The starting design is a nanobody (VHH) modelled against a DUF3775 domain-containing protein from Pseudomonas, and it meets a largely helical surface with all three CDR loops and part of its framework. Every structure and binding outcome here is a prediction, with no affinity measurement behind it.

Target sequence: MTYVLKQLSAAEIRRIGDLSRAMIEDGPSVVRIGELDLDRVFNRTPEEAALADGISALSREKKLELIALTYFGRGDASDEEPEAGIARLRRIFERDSDEEIADKIVGKSPALASYLDNALAKIEA

Starting nanobody: QVQLVESGGGLVQAGGSLRLSCAASGSISNFRAAGWYRQAPGKQRELVAAILRSGETLYADSVKGRFTLSRDNAKNTVYLQMNSLKPEDTAVYYCNVQGVKQYWGQGTQVTVSS

The two are predicted to dock like this:
């Protein structure tokens, strides 16, 4: 193993992946339109709310580790040692606000679960 | 903090055109949805147009065919091209994005004179 989790547990990461999967399985991407139906575009489903609220509730240090692991699992450090790569990825987001970090993580849906699975597999191998 | 900066409102004669812009401080491709609401005096705020994360656009029936919503992810900007403007389009137009919470602009006035 070449990276040890510093803030998050593997269980927390898996829970976030599960929340992201639950969003995808419900999968409505388009709301059919009357005037009232347009307002429903901006109402989150319970699954969307659970993911967004779950990520928002994390401490800043947990958010920074999570976003670094998300991009690591996407492959953004494939040519780096895991510890160095994850540290570099974390530094990219250190200027972002907590809300900006959370928005970026949620914005990786629907692929977020896949990226987190990849990250865990790499650090557990 | 996500900040939204609106521009492009103003006074225009009926039949004219305006282009509204909404520049976001964060990446707009991360948001579930982005778009424009409007509120005329004495009326409820209504959704005018939205673009979903997928890129799909939605329009209120009252503006369909006249307004075009577009997104420039590189500039983190959402645009509303408003053509064939009518006096009933007069309202304060608000940019809205849905991230981990809803983010609103301060509004820009559009006034269409007859």
């Amino acid at each position: 193993m070449t990276y040890v989790l510093k803030q998050l547990s593997a269980a927390e990461i898996r829970r976030i992946g599960d929340l992201s999967r639950a969003m995808i399985e419900d999968g409505p991407s388009v709301v059919r339109i009357g005037e009232l139906d347009l307002d429903r575009v901006f109402n989150r489903t319970p699954e969307e709310a659970a993911l967004a609220d779950g990520i928002s509730a994390l401490s800043r240090e947990k958010k920074l580790e999570l976003i670094a692991l998300t991009y690591f699992g996407r492959g953004d450090a494939s040519d780096e040692e895991p510890e160095a790569g994850i540290a570099r990825l974390r530094r990219i987001f250190e200027r972002d606000s907590d809300e900006e970090i959370a928005d970026k993580i949620v914005g990786k849906s629907p692929a977020l679960a896949s990226y987190l699975d990849n990250a865990l597999a790499k650090i557990e191998a | 903090q996500v900040q939204l900066v609106e521009s492009g409102g103003g006074l225009v004669q009926a039949g004219g055109s305006l282009r509204l812009s909404c520049a976001a401080s964060g990446s707009i491709s991360n948001f579930r949805a982005a778009g424009w609401y409007r509120q005329a005096p004495g009326k409820q705020r209504e959704l005018v147009a939205a673009i979903l994360r997928s890129g799909e656009t939605l329009y209120a029936d009252s503006v369909k065919g006249r307004f075009t919503l577009s997104r420039d992810n590189a500039k983190n900007t959402v645009y509303l091209q408003m053509n064939s403007l009518k006096p009933e389009d007069t309202a304060v137009y608000y940019c809205n994005v849905q991230g981990v919470k809803q983010y609103w602009g301060q509004g820009t006035q559009v006034t269409v004179s007859s």

Residues are numbered sequentially along each chain, not by an antibody scheme. Binder A33, Y37, L47, A50, N96 and Q98 gather around target F42. Binder R32 forms a salt bridge with target E48 and hydrogen bonds to the target backbone at V41 and N43. Binder F31, V100 and Y103 meet target D103, while binder K101 pairs with target E99. All mutations are in the binder, and each variant is compared with the baseline, the best design so far, which is initially this one.

Q: Binder N30, in CDR1, rests against target K104. What does N30→Y do?

A: Predicted binding is about the same, and the baseline stays. The tyrosine keeps the K104 contact, reaches target G107 and hydrogen bonds to target Y71. Elsewhere, binder R32 and A50 gain contacts, while Q98 stops leaning on target F42. The gains and the loss may offset each other.

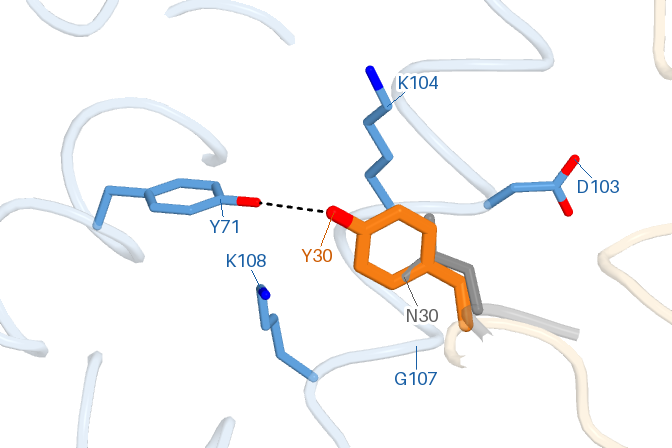
N30→Y near target Y71, K104 and G107, with the old side chain in gray, the new one in orange and target residues in blue. Throughout, dashed lines are the polar contacts of just the one model drawn; the discussion ignores those that don't recur across predictions.

Q: Binder Q98, in CDR3, lies against target F42 and hydrogen bonds to its backbone. How does Q98→Y fare?

A: The calculation finds little difference, so the mutation is not kept. The tyrosine still touches F42 and adds contact and a hydrogen bond with target R44, but the bond to the F42 backbone is gone. This looks like an even trade.

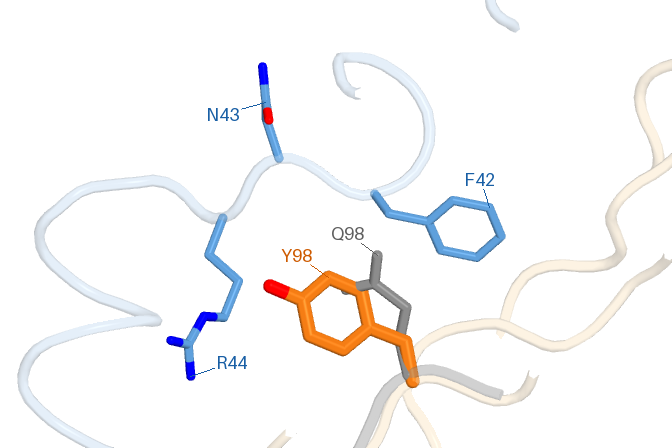
Q98→Y beside target F42, N43 and R44.

Q: Binder G99, in CDR3, only grazes target D103. What happens with G99→F?

A: It is predicted to bind far worse. The binder cannot be placed with confidence, so there are no new contacts to interpret. The ring may not fit, or the loop may depend on glycine's flexible backbone.

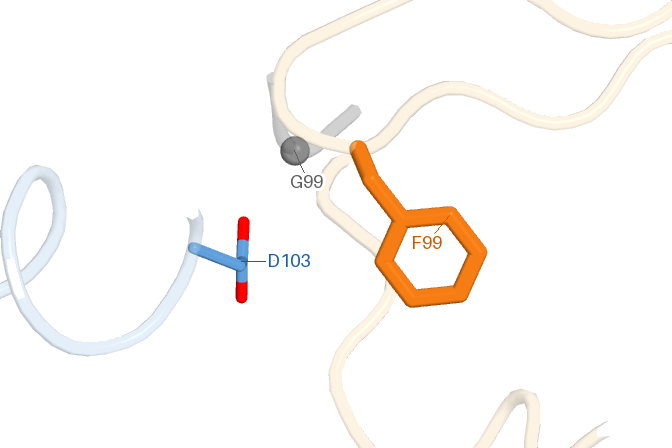
G99→F next to target D103.

Q: What about G99→R, at the same glycine skimming target D103?

A: This variant is a much poorer predicted binder, again without a reliable binding geometry. Arginine could in principle pair with the acidic D103, but opposite charge apparently cannot make up for replacing the glycine.

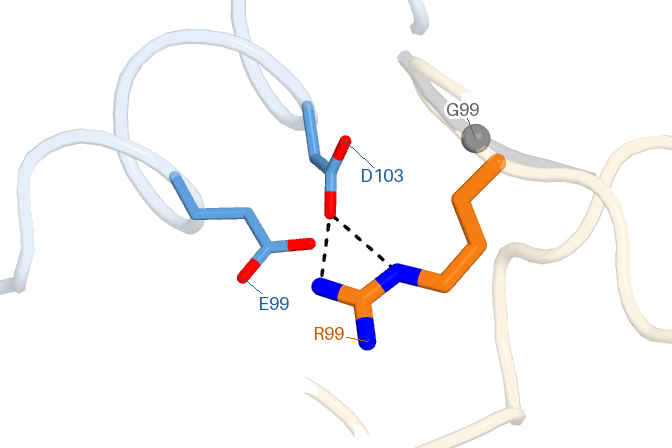
G99→R near target E99 and D103.

Q: Binder Y59, in CDR2, brushes target L38, much as G99 brushes target D103. What is the effect of Y59→F + G99→Y?

A: The pair is disfavored by the calculation, and its placement on the target is uncertain. The earlier results make G99→Y the likelier cause, though neither mutation is tested alone.

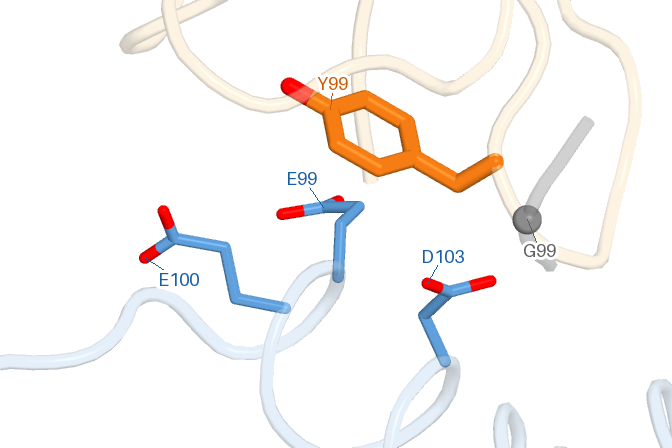
G99→Y near target E99, E100 and D103.

Q: Binder Q98 touches target F42 and hydrogen bonds to its backbone. How does Q98→L compare?

A: It is predicted to strengthen binding and becomes the baseline. Leucine keeps the F42 contact, and although its side chain cannot form hydrogen bonds, binder Q102 now bonds to the F42 backbone. A nonpolar, branched side chain probably suits the aromatic ring better than an amide does, with little lost because another residue supplies the polar partner.

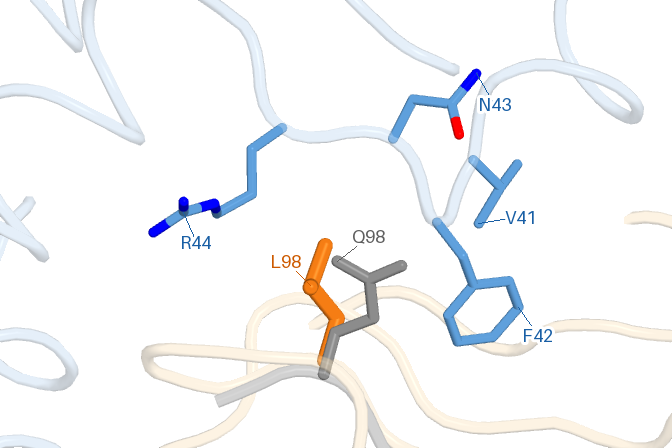
Q98→L beside target V41, F42, N43 and R44.

Q: Binder F31, in CDR1, leans on target D103. In the current baseline, V100 in CDR3 nestles among target A52, A102, D103 and V106, with backbone hydrogen bonds to target R44 and D103. What follows from F31→T + V100→H?

A: The variant is predicted to bind worse and is set aside. T31 makes no lasting contact. H100 keeps the backbone bonds, adds a hydrogen bond to D103 and reaches target E99, but loses A52. Binder R32 also loses its bond to the target V41 backbone. Poorer nonpolar contact at either mutated site could be responsible.

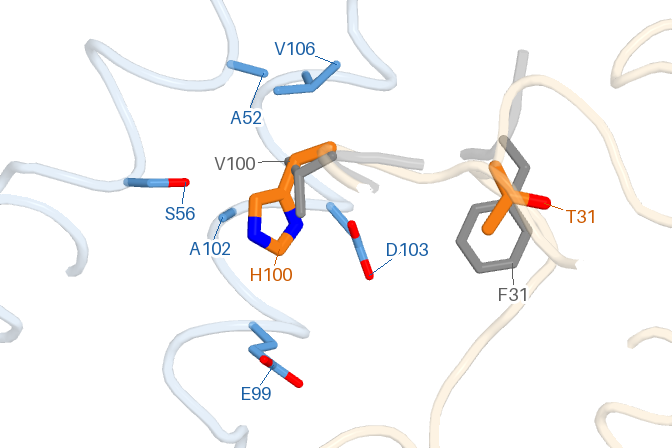
V100→H and F31→T, with target A52, E99, A102, D103 and V106.

Q: Binder G99 has only a glancing contact with target D103. How does G99→S turn out?

A: It is computed to be strongly unfavorable, with no trustworthy model of the complex. Even a small side chain fails, as the aromatic and charged ones do. Position 99 probably needs a backbone shape that glycine adopts most easily, or has no room for a side chain at all.

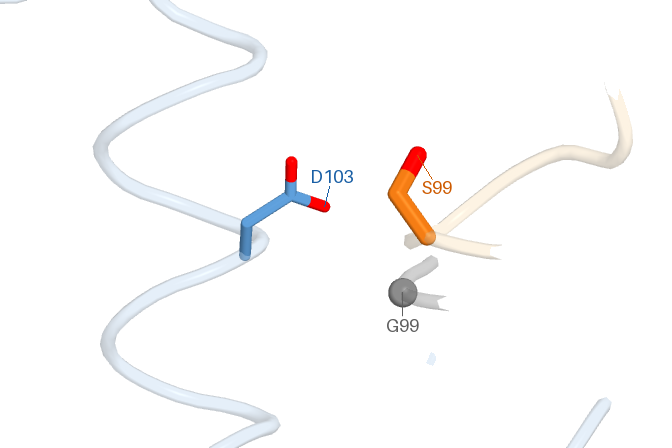
G99→S next to target D103.

Q: Binder N96, at the base of CDR3, touches target F42. What does N96→I do?

A: The variant is a better predicted binder, and I96 joins L98 in the baseline. Isoleucine touches the same F42, while binder Q102 stops resting against that residue. With no new partner, the gain plausibly comes from chemistry: burying hydrocarbon against a phenyl ring avoids the cost of stripping water from an amide.

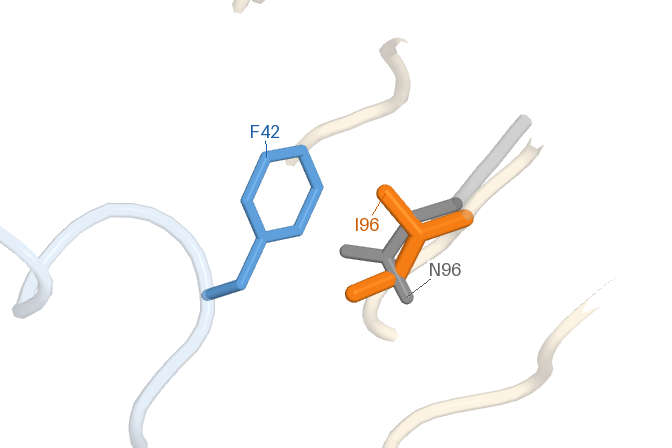
N96→I against target F42.

Q: Binder S54, in CDR2, has no consistent contact with the target. What comes of S54→R?

A: Predicted binding is essentially unchanged, and serine stays. The arginine finds no lasting partner either, which suggests that this position contributes little to the interface.

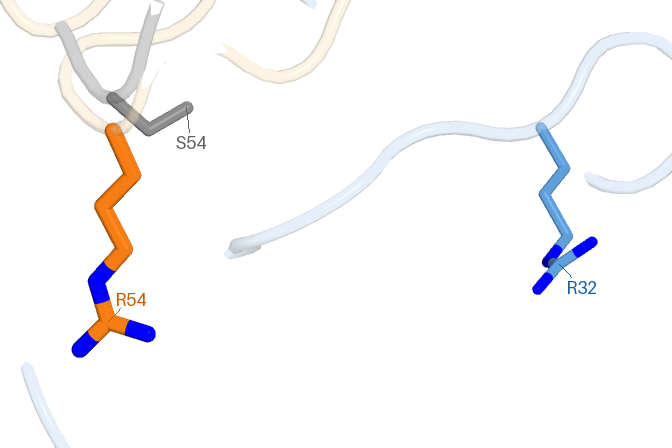
S54→R with the target's R32.

Q: Binder N30 rests on target K104, and V100 sits among target A52, A102, D103 and V106. How does N30→S + V100→S fare?

A: Together they are predicted to weaken binding, and neither is kept. S30 only skims target D103, K104 and G107. S100 retains the backbone bonds and adds a hydrogen bond to D103, but gives up valine's nonpolar contacts. That bond seems insufficient compensation, though the two mutations' shares cannot be separated.

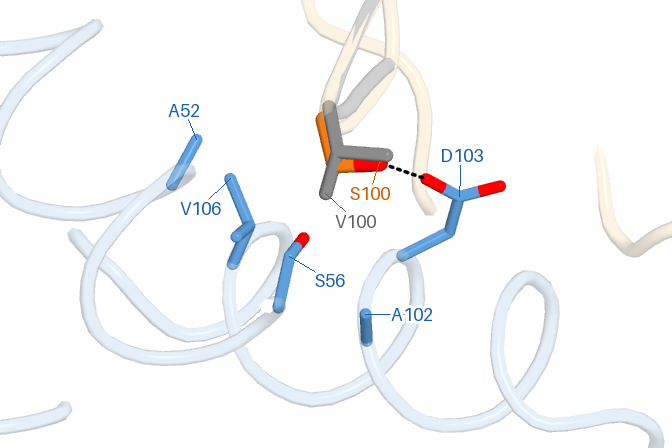
V100→S among target A52, A102, D103 and V106.

Q: Binder V100 meets target A52, A102, D103 and V106 and makes backbone bonds to target R44 and D103. What is the result of V100→G?

A: It is a poorer predicted binder. The backbone bonds survive, but the side-chain contacts disappear. Since this is the only mutation, it suggests that filling this mostly nonpolar patch matters in its own right.

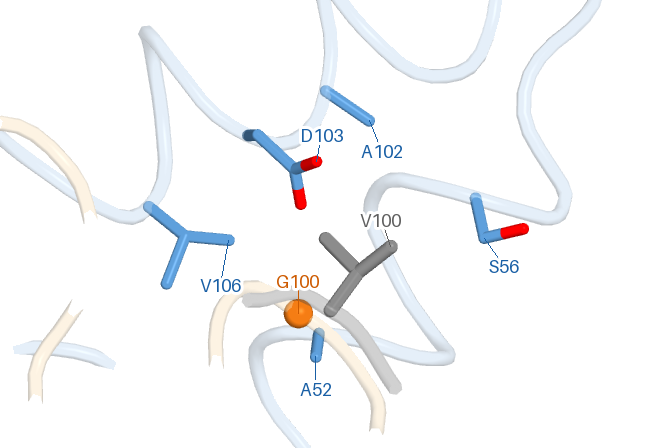
V100→G among target A52, A102, D103 and V106.

Q: Near that same V100, binder Y103 in CDR3 lies against target E99 and D103 and hydrogen bonds to D103. What happens with V100→A + Y103→V?

A: The calculation strongly disfavors the pair. A100 keeps only the backbone bonds, and V103 has no lasting hold on the target. Binder K101 loses its salt bridge to target E99, and binder Q1 and R32 lose hydrogen bonds to target S97 and N43, respectively. New contacts from binder R53 and L98 do not compensate. Shortening both side chains probably loosens the grip on the helix carrying target D103.

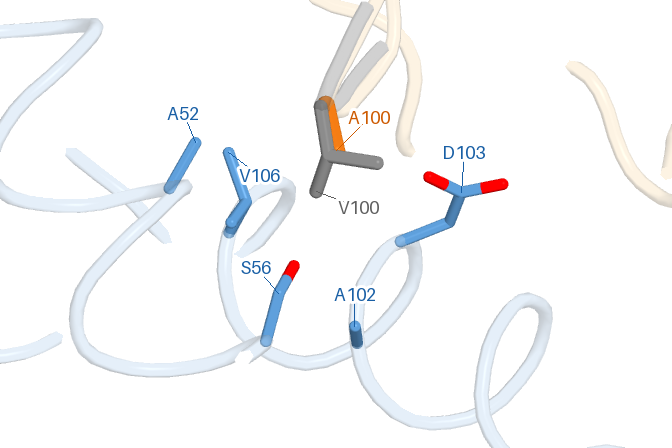
V100→A among target A52, A102, D103 and V106.

Q: Binder L98 lies against target F42. What does L98→S do?

A: It is computed to be unfavorable, so leucine stays. Serine still touches F42, but is smaller and polar and presumably covers the ring less well. Of the residues tried here, the mid-sized aliphatic one is the best predicted match.

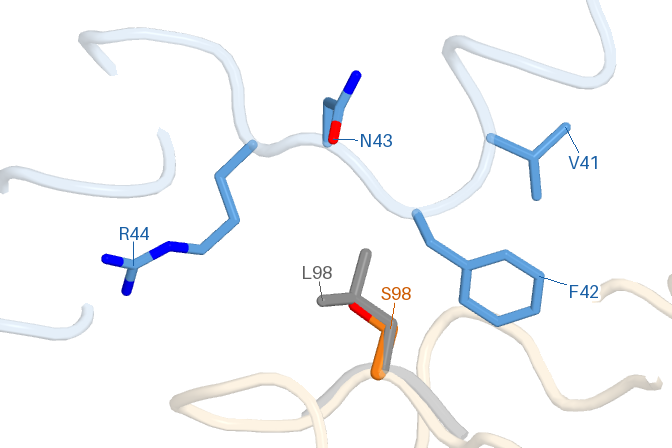
L98→S beside target V41, F42, N43 and R44.

Q: Binder Y103 contacts target E99 and D103, hydrogen bonding to the latter. How does Y103→L compare?

A: It is predicted to bind much worse. Leucine makes no steady contact, and both the binder K101 salt bridge to target E99 and the binder Q1 bond to target S97 vanish, although binder V2 gains a backbone bond to E99. Removing the ring and hydroxyl from this acidic patch, with nothing comparable in their place, is the likely cost.

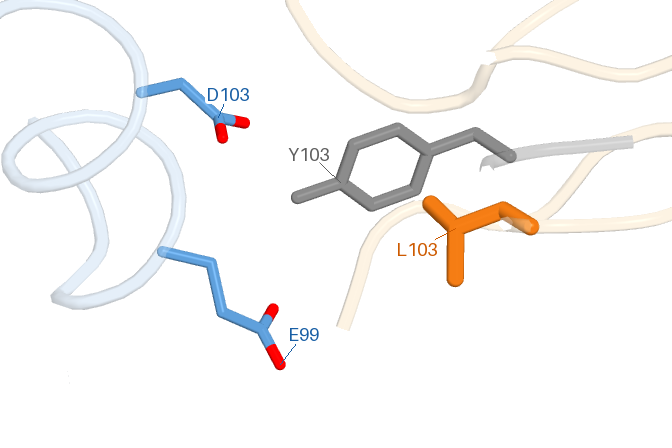
Y103→L near target E99 and D103.

Q: Binder G26, in CDR1, has no regular target contact, while Y103 meets target E99 and D103 and hydrogen bonds to D103. What is the effect of G26→Y + Y103→N?

A: The pair is favored by the calculation and becomes the baseline. Y26 settles against target E100 and D103 and hydrogen bonds to D103. N103 only brushes target E99, and binder Q1 loses its bond to target S97. The new tyrosine appears to take over the old one's role from a different loop, which could explain why losing Y103 is tolerated here. Neither mutation is tested alone, so the credit belongs to the pair.

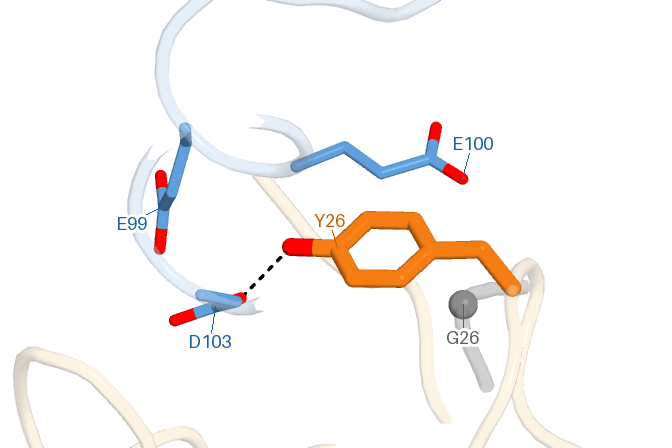
G26→Y near target E99, E100 and D103.

The best design overall carries G26→Y + N96→I + Q98→L + Y103→N. It is predicted to bind far better than the start, and its interface is modelled with confidence.

Final nanobody: QVQLVESGGGLVQAGGSLRLSCAASYSISNFRAAGWYRQAPGKQRELVAAILRSGETLYADSVKGRFTLSRDNAKNTVYLQMNSLKPEDTAVYYCIVLGVKQNWGQGTQVTVSS

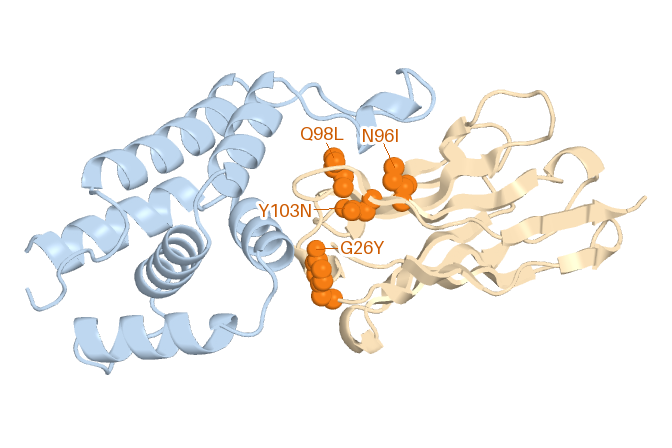
The final complex, with the target in pale blue, the binder in pale orange and the side chains that differ from the start as orange spheres.

The predictions favor a nonpolar cradle for target F42, with aliphatic I96 and L98 joining binder A33, Y37, L47 and A50. They favor valine at binder position 100, filling the patch around target A52, A102 and V106 while its backbone bonds to target R44 and D103. They also favor a tyrosine that lies against target D103 and hydrogen bonds to it, supplied from binder position 103 or, in the best design, position 26. Binder R32, paired with target E48, and Q102, bonded to target F42 and N43, provide polar anchors in the final model, though neither is varied.

The calculations argue against replacing binder G99, putting serine at position 98, shrinking V100 or removing the tyrosine at target D103 without a substitute. Extra hydrogen bonds are not enough by themselves: those made by binder Y30, Y98, H100 and S100 all come in variants with no predicted gain.